Q: What is the target?

A: It is a heavy metal-responsive transcriptional regulator from Planctomycetota, possibly just one domain of the protein. The binder is a 71-residue minibinder.

Q: The target sequence is MEGMTIGKLASLCGVPTSTVRYYERRGLMPSLPRGKGSYRRYGREAVRRLRFIRSAQSAGFTLNDIATLCELQDAKQTPCKDVQKLIADRLARVEEQIHRLHEADRMLRSWLDVCCEVEPSGRCGVIEGLG

The starting binder is LSPREIDEILERRMGEEEHAAFFRAMEAESRRRGLDGDDDDEDDKEAILAVLRNNPRFRQYYDYYLEEARR

Structure prediction before any mutation:
Amino acid sequence: MEGMTIGKLASLCGVPTSTVRYYERRGLMPSLPRGKGSYRRYGREAVRRLRFIRSAQSAGFTLNDIATLCELQDAKQTPCKDVQKLIADRLARVEEQIHRLHEADRMLRSWLDVCCEVEPSGRCGVIEGLG
Amino acid sequence: LSPREIDEILERRMGEEEHAAFFRAMEAESRRRGLDGDDDDEDDKEAILAVLRNNPRFRQYYDYYLEEARR
């Protein structure tokens, strides 16, 4: 493949060209060498990189985290500990969110049961039980 | 200020959640404008500023941009 335009690259990955330019300004995108005055061209590495960035954003990684991952990839090293730390930190935050959601779910179900139990009386047991 | 300089200001001032919301707003604005091909920095800059200026959630960052642009 002789390289593609930014428009073709963006279309292949389902993002606006401005998004590709933003990633490029952040230093996240590889590019092919270009001649004098020509537009930037993108190869298969750019497609893989863009898809990697989008997948990581979907998993909740920040762009700063992604930049770190890209720097590790660019160094052509696989420092497993650094990647493990980033993933573990993100996983811990996700687990904490899940825990809080489970607590909220249990509380709402309890409140609903109390309301259903005392509804004929016209009083809200949830309000009386919060004290 | 260049788009890169504006990006740096926003990244420094926004928290993680705020920047993620801004990023989503930027993609929506870019799609609405139909920004295709090899658009220059001024087209990207205008889209950034439009989101900051016109979205109440991000308006404070437009004020920061104006302060930085005066220096």
């Amino acid at each position: 493949m002789e390289g593609m335009t930014i428009g073709k690259l963006a279309s292949l990955c389902g993002v606006p060209t401005s998004t590709v330019r933003y990633y490029e300004r952040r230093g996240l995108m590889p590019s092919l060498p270009r001649g004098k005055g020509s537009y930037r061209r993108y190869g298969r590495e750019a497609v893989r990189r863009l898809r990697f960035i989008r997948s990581a954003q979907s998993a909740g990684f920040t762009l700063n985290d992604i930049a770190t991952l890209c720097e590790l990839q660019d160094a052509k090293q696989t420092p497993c500990k650094d990647v493990q730390k980033l993933i573990a930190d993100r996983l811990a935050r996700v687990e904490e969110q899940i825990h809080r959601l489970h607590e909220a779910d249990r509380m709402l179900r309890s409140w609903l049961d109390v309301c259903c139990e005392v509804e004929p009386s016209g009083r809200c047991g949830v309000i009386e039980g919060l004290g | 200020l260049s788009p890169r300089e504006i990006d740096e200001i926003l990244e420094r001032r926004m928290g993680e959640e705020e920047h993620a919301a801004f990023f989503r707003a930027m993609e929506a604005e870019s799609r609405r404008r139909g920004l295709d091909g090899d658009d220059d920095d001024e087209d990207d800059k205008e889209a950034i500023l439009a989101v900051l200026r016109n979205n109440p959630r991000f308006r404070q960052y437009y004020d920061y941009y104006l302060e930085e642009a005066r220096r």

Where is the site?

A: It is a mostly helical surface rich in arginine and tyrosine, centred on target residues Pro16 to Arg26, with another stretch from Arg54 to Asp65. All structures and binding outcomes here are computed, with no measured affinities behind them. Each round is compared with the reference, the best design so far.

Q: Round 1 makes D7L and F23L. In the binder's first helix, Asp7 lies against target Tyr22 and forms a salt bridge with Arg25. In its second, Phe23 touches target Tyr22, Tyr23, Gln57 and Leu63. What happens?

A: Predicted affinity decreases sharply, and no reliable pose emerges. Leucine supplies neither a charge for the arginine nor a broad ring for the tyrosines, so either change could be responsible.

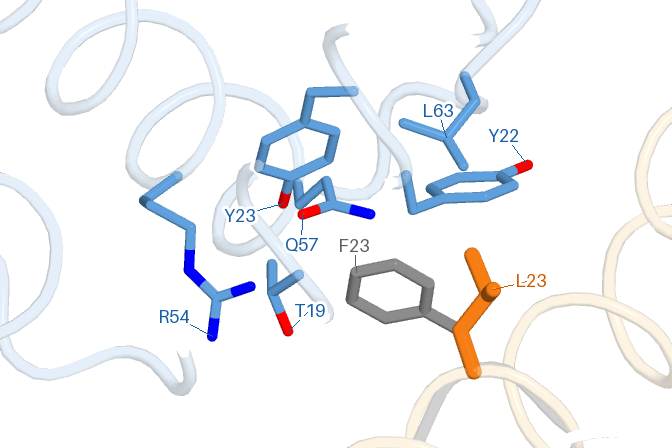
F23L on the earlier pose near target Tyr22, Tyr23, Gln57 and Leu63, with the old side chain gray, the new one orange and target residues blue. These views use one predicted model apiece and draw its polar contacts as dashes; the description keeps to bonds found in a majority of the models.

Q: Round 2 combines R4K and E27Q. Binder Arg4 grazes target Arg25, while Glu27, in the second helix, hydrogen-bonds to target Thr19 and pairs with Arg54.

A: This is predicted to bind far worse, with its placement uncertain. Glutamine can still hydrogen-bond but cannot form a salt bridge, which makes E27Q the likelier cause.

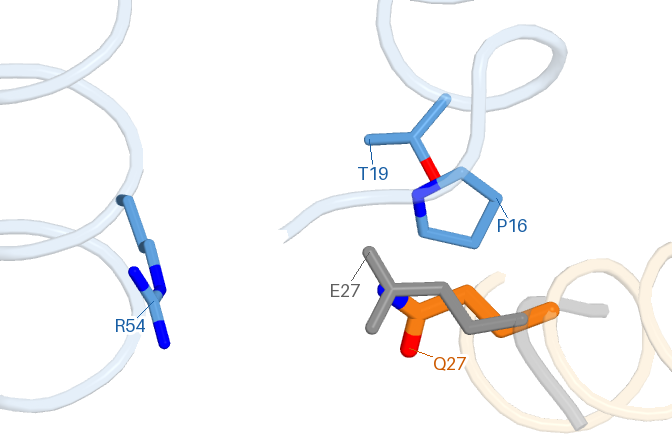
E27Q beside target Pro16, Thr19 and Arg54.

Q: Round 3 brings S30D and D44A. Binder Ser30 rests on target Pro16 and hydrogen-bonds to Ser18. Asp44, in the third helix, forms salt bridges with target Arg21 and Arg25.

A: The pair is predicted to be strongly deleterious, and the complex cannot be modelled with confidence. Alanine cannot pair with the arginines, and aspartate may suit serine's close quarters poorly.

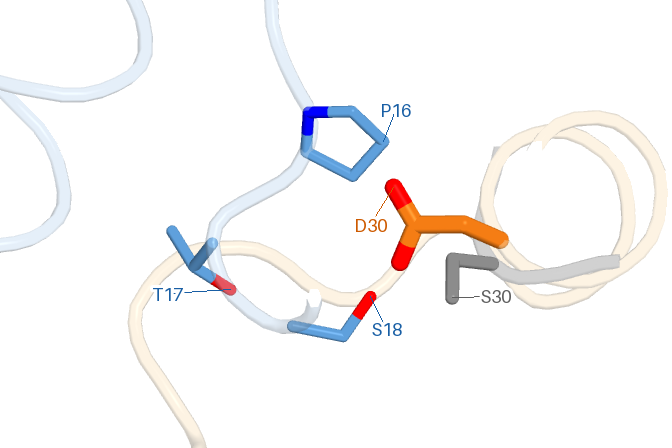
S30D on the earlier pose, near target Pro16, Thr17 and Ser18.

Q: Round 4 has D7V, at the contact with target Tyr22 and Arg25, and L35M, in a binder loop where Leu35 hydrogen-bonds through its backbone to target Thr17.

A: It is predicted to bind more weakly. Binder Val7 still touches target Tyr22 but loses the salt bridge, and Met35 only brushes target Thr17 and Arg21. Either lost polar contact could matter.

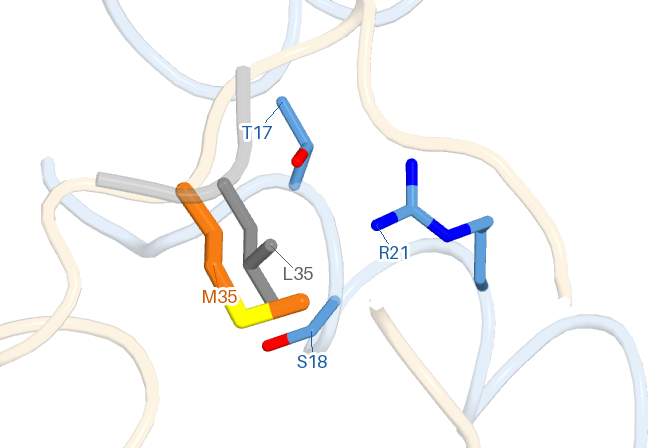
L35M near target Thr17, Ser18 and Arg21.

Q: What about D7E and E27R in round 5? The old side chains pair with target Arg25 and Arg54, respectively.

A: Predicted affinity decreases greatly, leaving no dependable pose. An arginine facing target Arg54 would plausibly be repelled, though the longer acid at binder position 7 may also contribute.

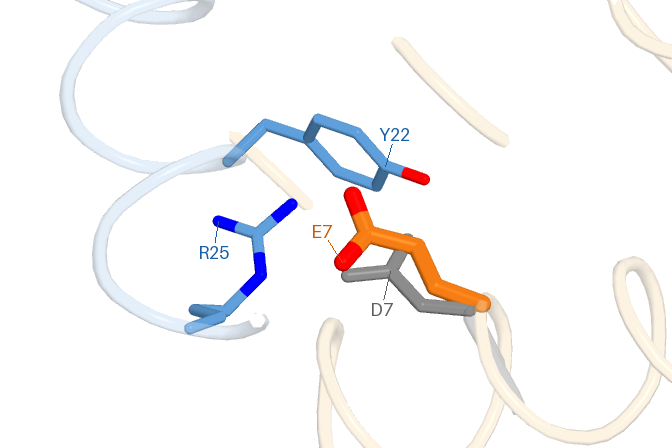
D7E on the earlier pose, beside target Tyr22 and Arg25.

Q: Round 6 makes P3A and E16N. Binder Pro3 leans on target Arg25, and Glu16, early in the second helix, on target Thr62.

A: The combination is predicted to be neutral, so the reference stays. Both contacts persist, and binder Asn16 adds a hydrogen bond to target Asn64. These positions seem to have some latitude.

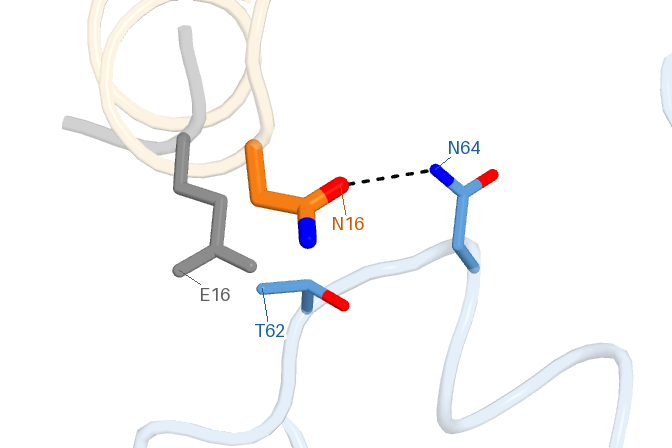
E16N with target Thr62 and Asn64.

Q: Round 7 pairs E11L with H19Q. Binder Glu11, in the first helix, hydrogen-bonds to target Tyr22 and forms a salt bridge with Arg26. His19 lightly touches target Tyr22 and Leu63.

A: The design is predicted to bind better and becomes the reference, carrying both changes forward. Binder Leu11 lies against target Arg26, while Gln19 skims target Arg26 and Asn64. Leucine may suit the arginine's hydrocarbon stem, but the contacts do not clearly explain the gain, and neither change is isolated.

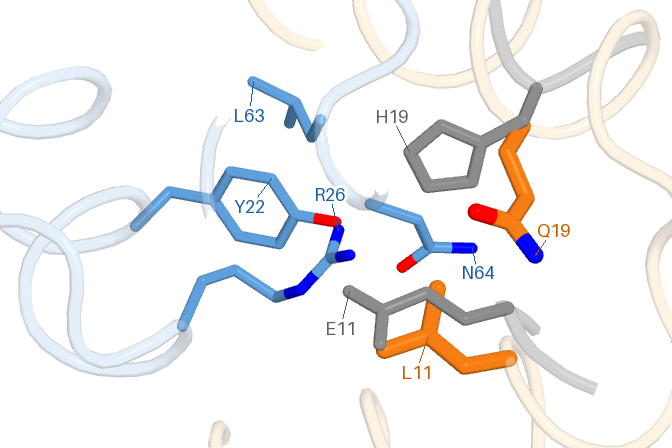
E11L and H19Q among target Tyr22, Arg26, Leu63 and Asn64.

Q: Round 8 brings E16L and E27I. In the new reference, binder Glu16 touches target Thr62 and pairs with Arg93, while Glu27 contacts target Pro16, Thr19 and Arg54.

A: These are predicted to diminish binding severely, with no trustworthy pose. Neither hydrocarbon side chain can form a salt bridge or hydrogen bond. Since binder position 16 tolerates uncharged asparagine in round 6, losing Glu27 is more suspect.

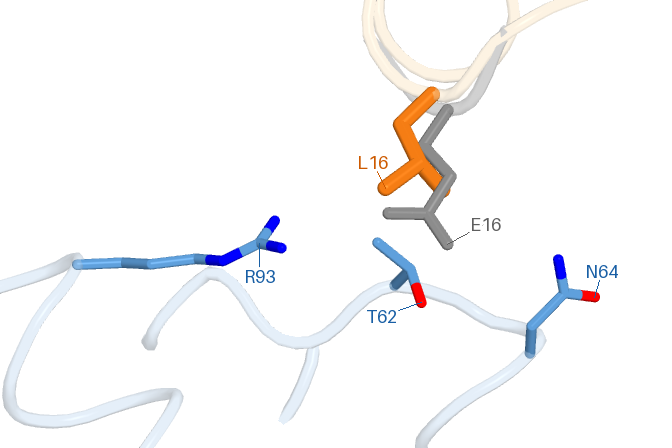
E16L on the earlier pose, near target Thr62, Asn64 and Arg93.

Q: Round 9 makes R4H and D7S. Binder Arg4 just reaches target Arg25, and Asp7 contacts both that residue and target Tyr22.

A: The variant is predicted to bind much more weakly, and its position is unresolved. Serine is short and uncharged, so losing the salt bridge is a plausible cause.

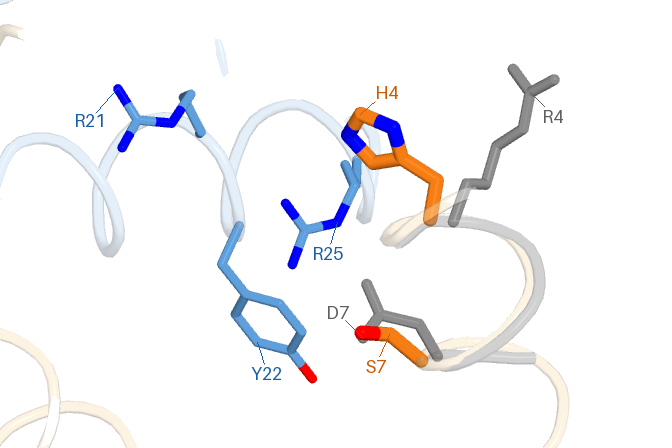
R4H and D7S on the earlier pose, near target Arg21, Tyr22 and Arg25.

Q: Round 10 combines D7E, at that same salt bridge, with D38N. Asp38, in the binder's loop, touches target Ile6 and Tyr39.

A: Predicted affinity decreases, and the binder adopts a different pose. Its Glu7 pairs with target Arg21 instead of Arg25, and Asn38 only grazes target Thr17. Side-chain length may matter at position 7 as well as charge, although D38N could also drive the shift.

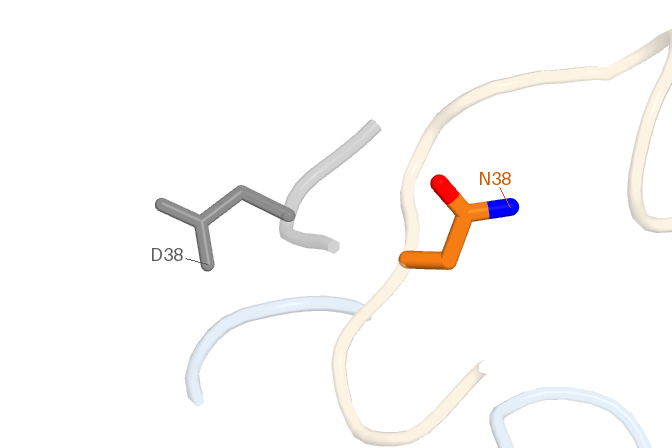
D38N with the old binder laid onto the new pose, and no target residue close enough to draw.

Q: Round 11 has P3V and L35M. Binder Pro3 rests on target Arg25, and the Leu35 backbone bonds to target Thr17.

A: They are predicted to boost binding, and both enter the reference. Binder Val3 keeps the Arg25 contact, and Met35 settles against target Ser18. Binder Asp39 gains hydrogen bonds to target Thr17 and Arg21, plus a salt bridge with the latter. Lost are the contacts of binder Glu27, Gly37 and Asp38 with target Pro16, Arg21 and Ile6, respectively. A resettled loop may explain the gain. L35M also appears in round 4, so its effect may depend on the accompanying change.

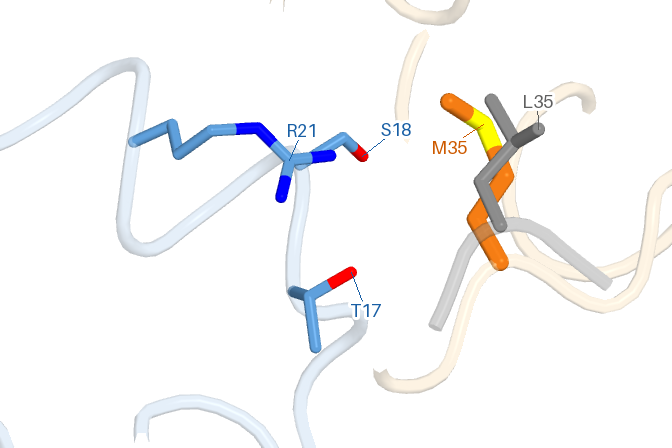
L35M beside target Thr17, Ser18 and Arg21.

Q: Round 12 makes E16K and S30T. Binder Glu16 touches target Thr62, and Ser30 contacts target Pro16 and Ser18.

A: The result is predicted to bind far worse, without a credible pose. Lysine reverses a charge near target Arg93, while threonine's extra methyl may crowd the serine's spot.

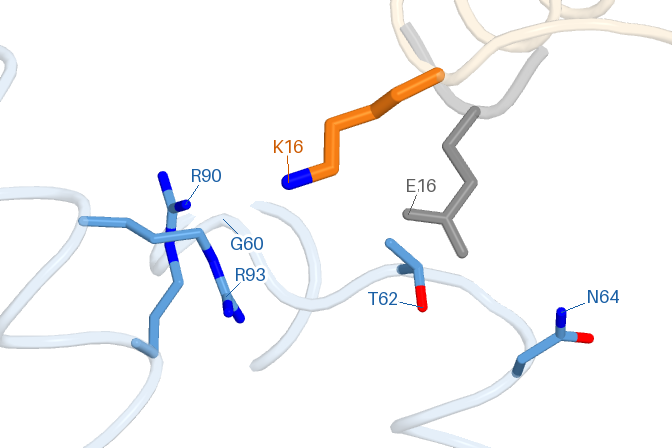
E16K near target Thr62, Asn64, Arg90 and Arg93.

Q: Round 13 brings R31I and D44N. Binder Arg31, in the second helix, hydrogen-bonds to the target's Gly14 backbone, touches Pro16 and sits near the like-charged Arg54. Binder Asp44 contacts target Ser18 and bridges Arg21 and Arg25.

A: A large decrease in affinity is predicted, and the pose is uncertain. Isoleucine would ease the repulsion but forfeit the hydrogen bond. Asparagine keeps aspartate's shape without its charge, probably a poor trade beside two arginines.

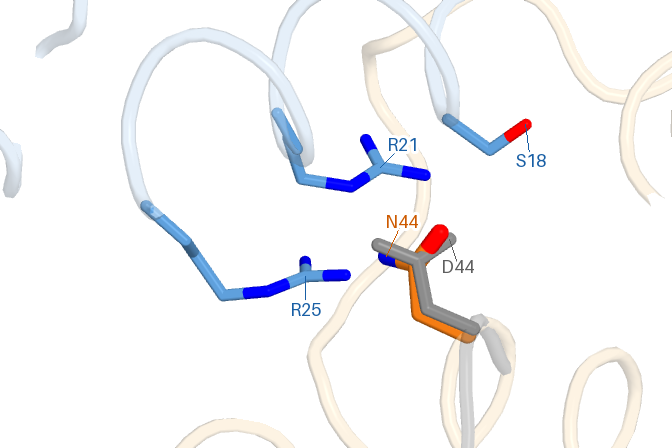
D44N on the earlier pose, near target Ser18, Arg21 and Arg25.

Q: In round 14, D7E accompanies F23K. Binder Asp7 pairs with target Arg25, and Phe23 nestles among target Thr19, Tyr22, Tyr23, Gln57 and Leu63.

A: This is predicted to be highly deleterious, with no reliable placement. Lysine would put a positive charge in an aromatic patch flanked by arginines, though D7E may share the blame.

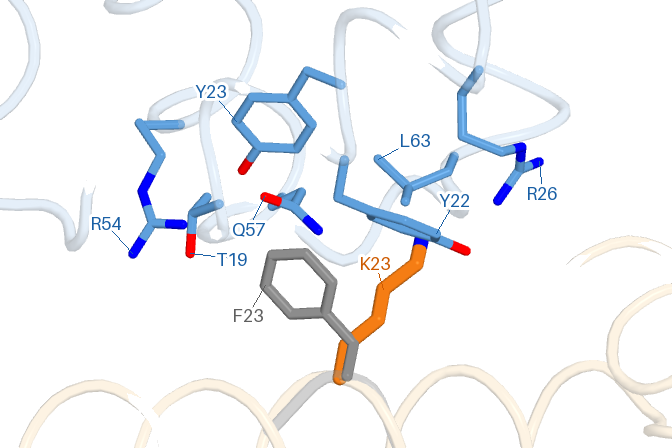
F23K on the earlier pose, among target Tyr22, Tyr23, Arg26, Arg54 and Leu63.

Q: Round 15 makes R31M and D44Y. Binder Arg31 contacts target Gly14 and Pro16, and Asp44 pairs with target Arg21 and Arg25.

A: Predicted affinity again decreases steeply, and no convincing pose appears. Methionine cannot replace arginine's hydrogen bond, and tyrosine is bulky and uncharged. The loss of binder Asp44, shared with rounds 3 and 13, suggests that its charge matters.

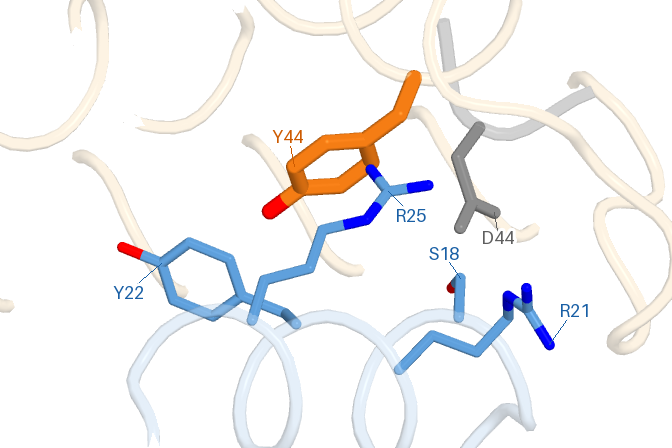
D44Y beside target Ser18, Arg21, Tyr22 and Arg25.

Q: Round 16 combines F22Y and M26F in the binder's second helix. Neither Phe22 nor Met26 touches the target consistently.

A: The variant is predicted to bind more tightly and becomes the reference. Binder Phe26 lies against target Ser18 and Tyr22, and the binder's own Tyr22 brushes target Tyr22. Binder Glu27 regains target Pro16, while Phe23 loses target Leu63. Added aromatic packing probably helps, though neither change is tested alone.

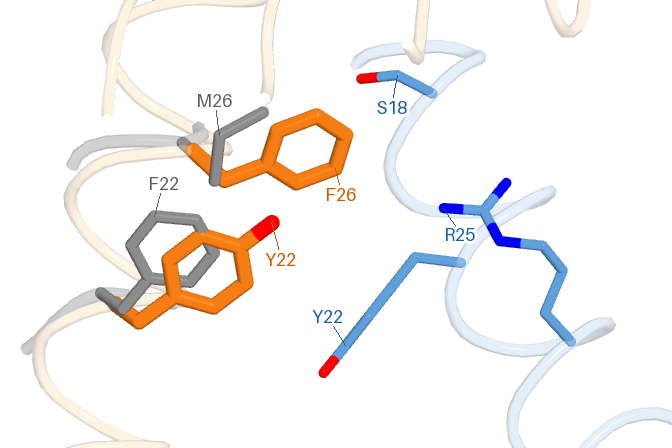
M26F and F22Y near target Ser18, Tyr22 and Arg25.

Q: Which design is best overall?

A: The round 16 design, carrying P3V, E11L, H19Q, F22Y, M26F and L35M. It is predicted to bind far better than the start, with a confidently modelled interface.

Its sequence is LSVREIDEILLRRMGEEEQAAYFRAFEAESRRRGMDGDDDDEDDKEAILAVLRNNPRFRQYYDYYLEEARR

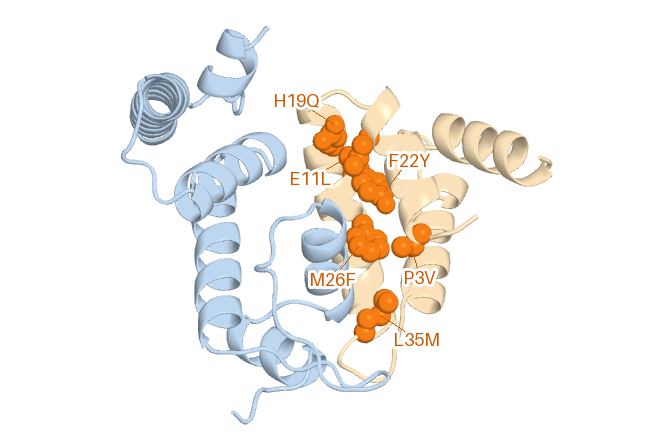
The whole final complex, with the target pale blue, the binder pale orange and side chains that differ from the start as orange spheres.

Q: What does this target want from a binder?

A: The predictions favor acids facing its arginines: binder Asp7 at target Arg25, Glu27 at Arg54, Asp39 at Arg21, and Asp44 at both Arg21 and Arg25. They also favor aromatic rings at binder positions 23 and 26, against target Tyr22. Small, polar Ser30 and hydrogen-bonding Arg31 hold the region around target Pro16, while nonpolar Val3, Leu11 and Met35 meet target Arg25, Arg26 and Ser18.

Because every change comes paired, these individual roles are inferences. Still, the predictions argue against neutralizing binder positions 7, 27 or 44, lengthening Asp7, enlarging Ser30, replacing Phe23 or Arg31 with aliphatic side chains, or adding positive charge at positions 16, 23 or 27.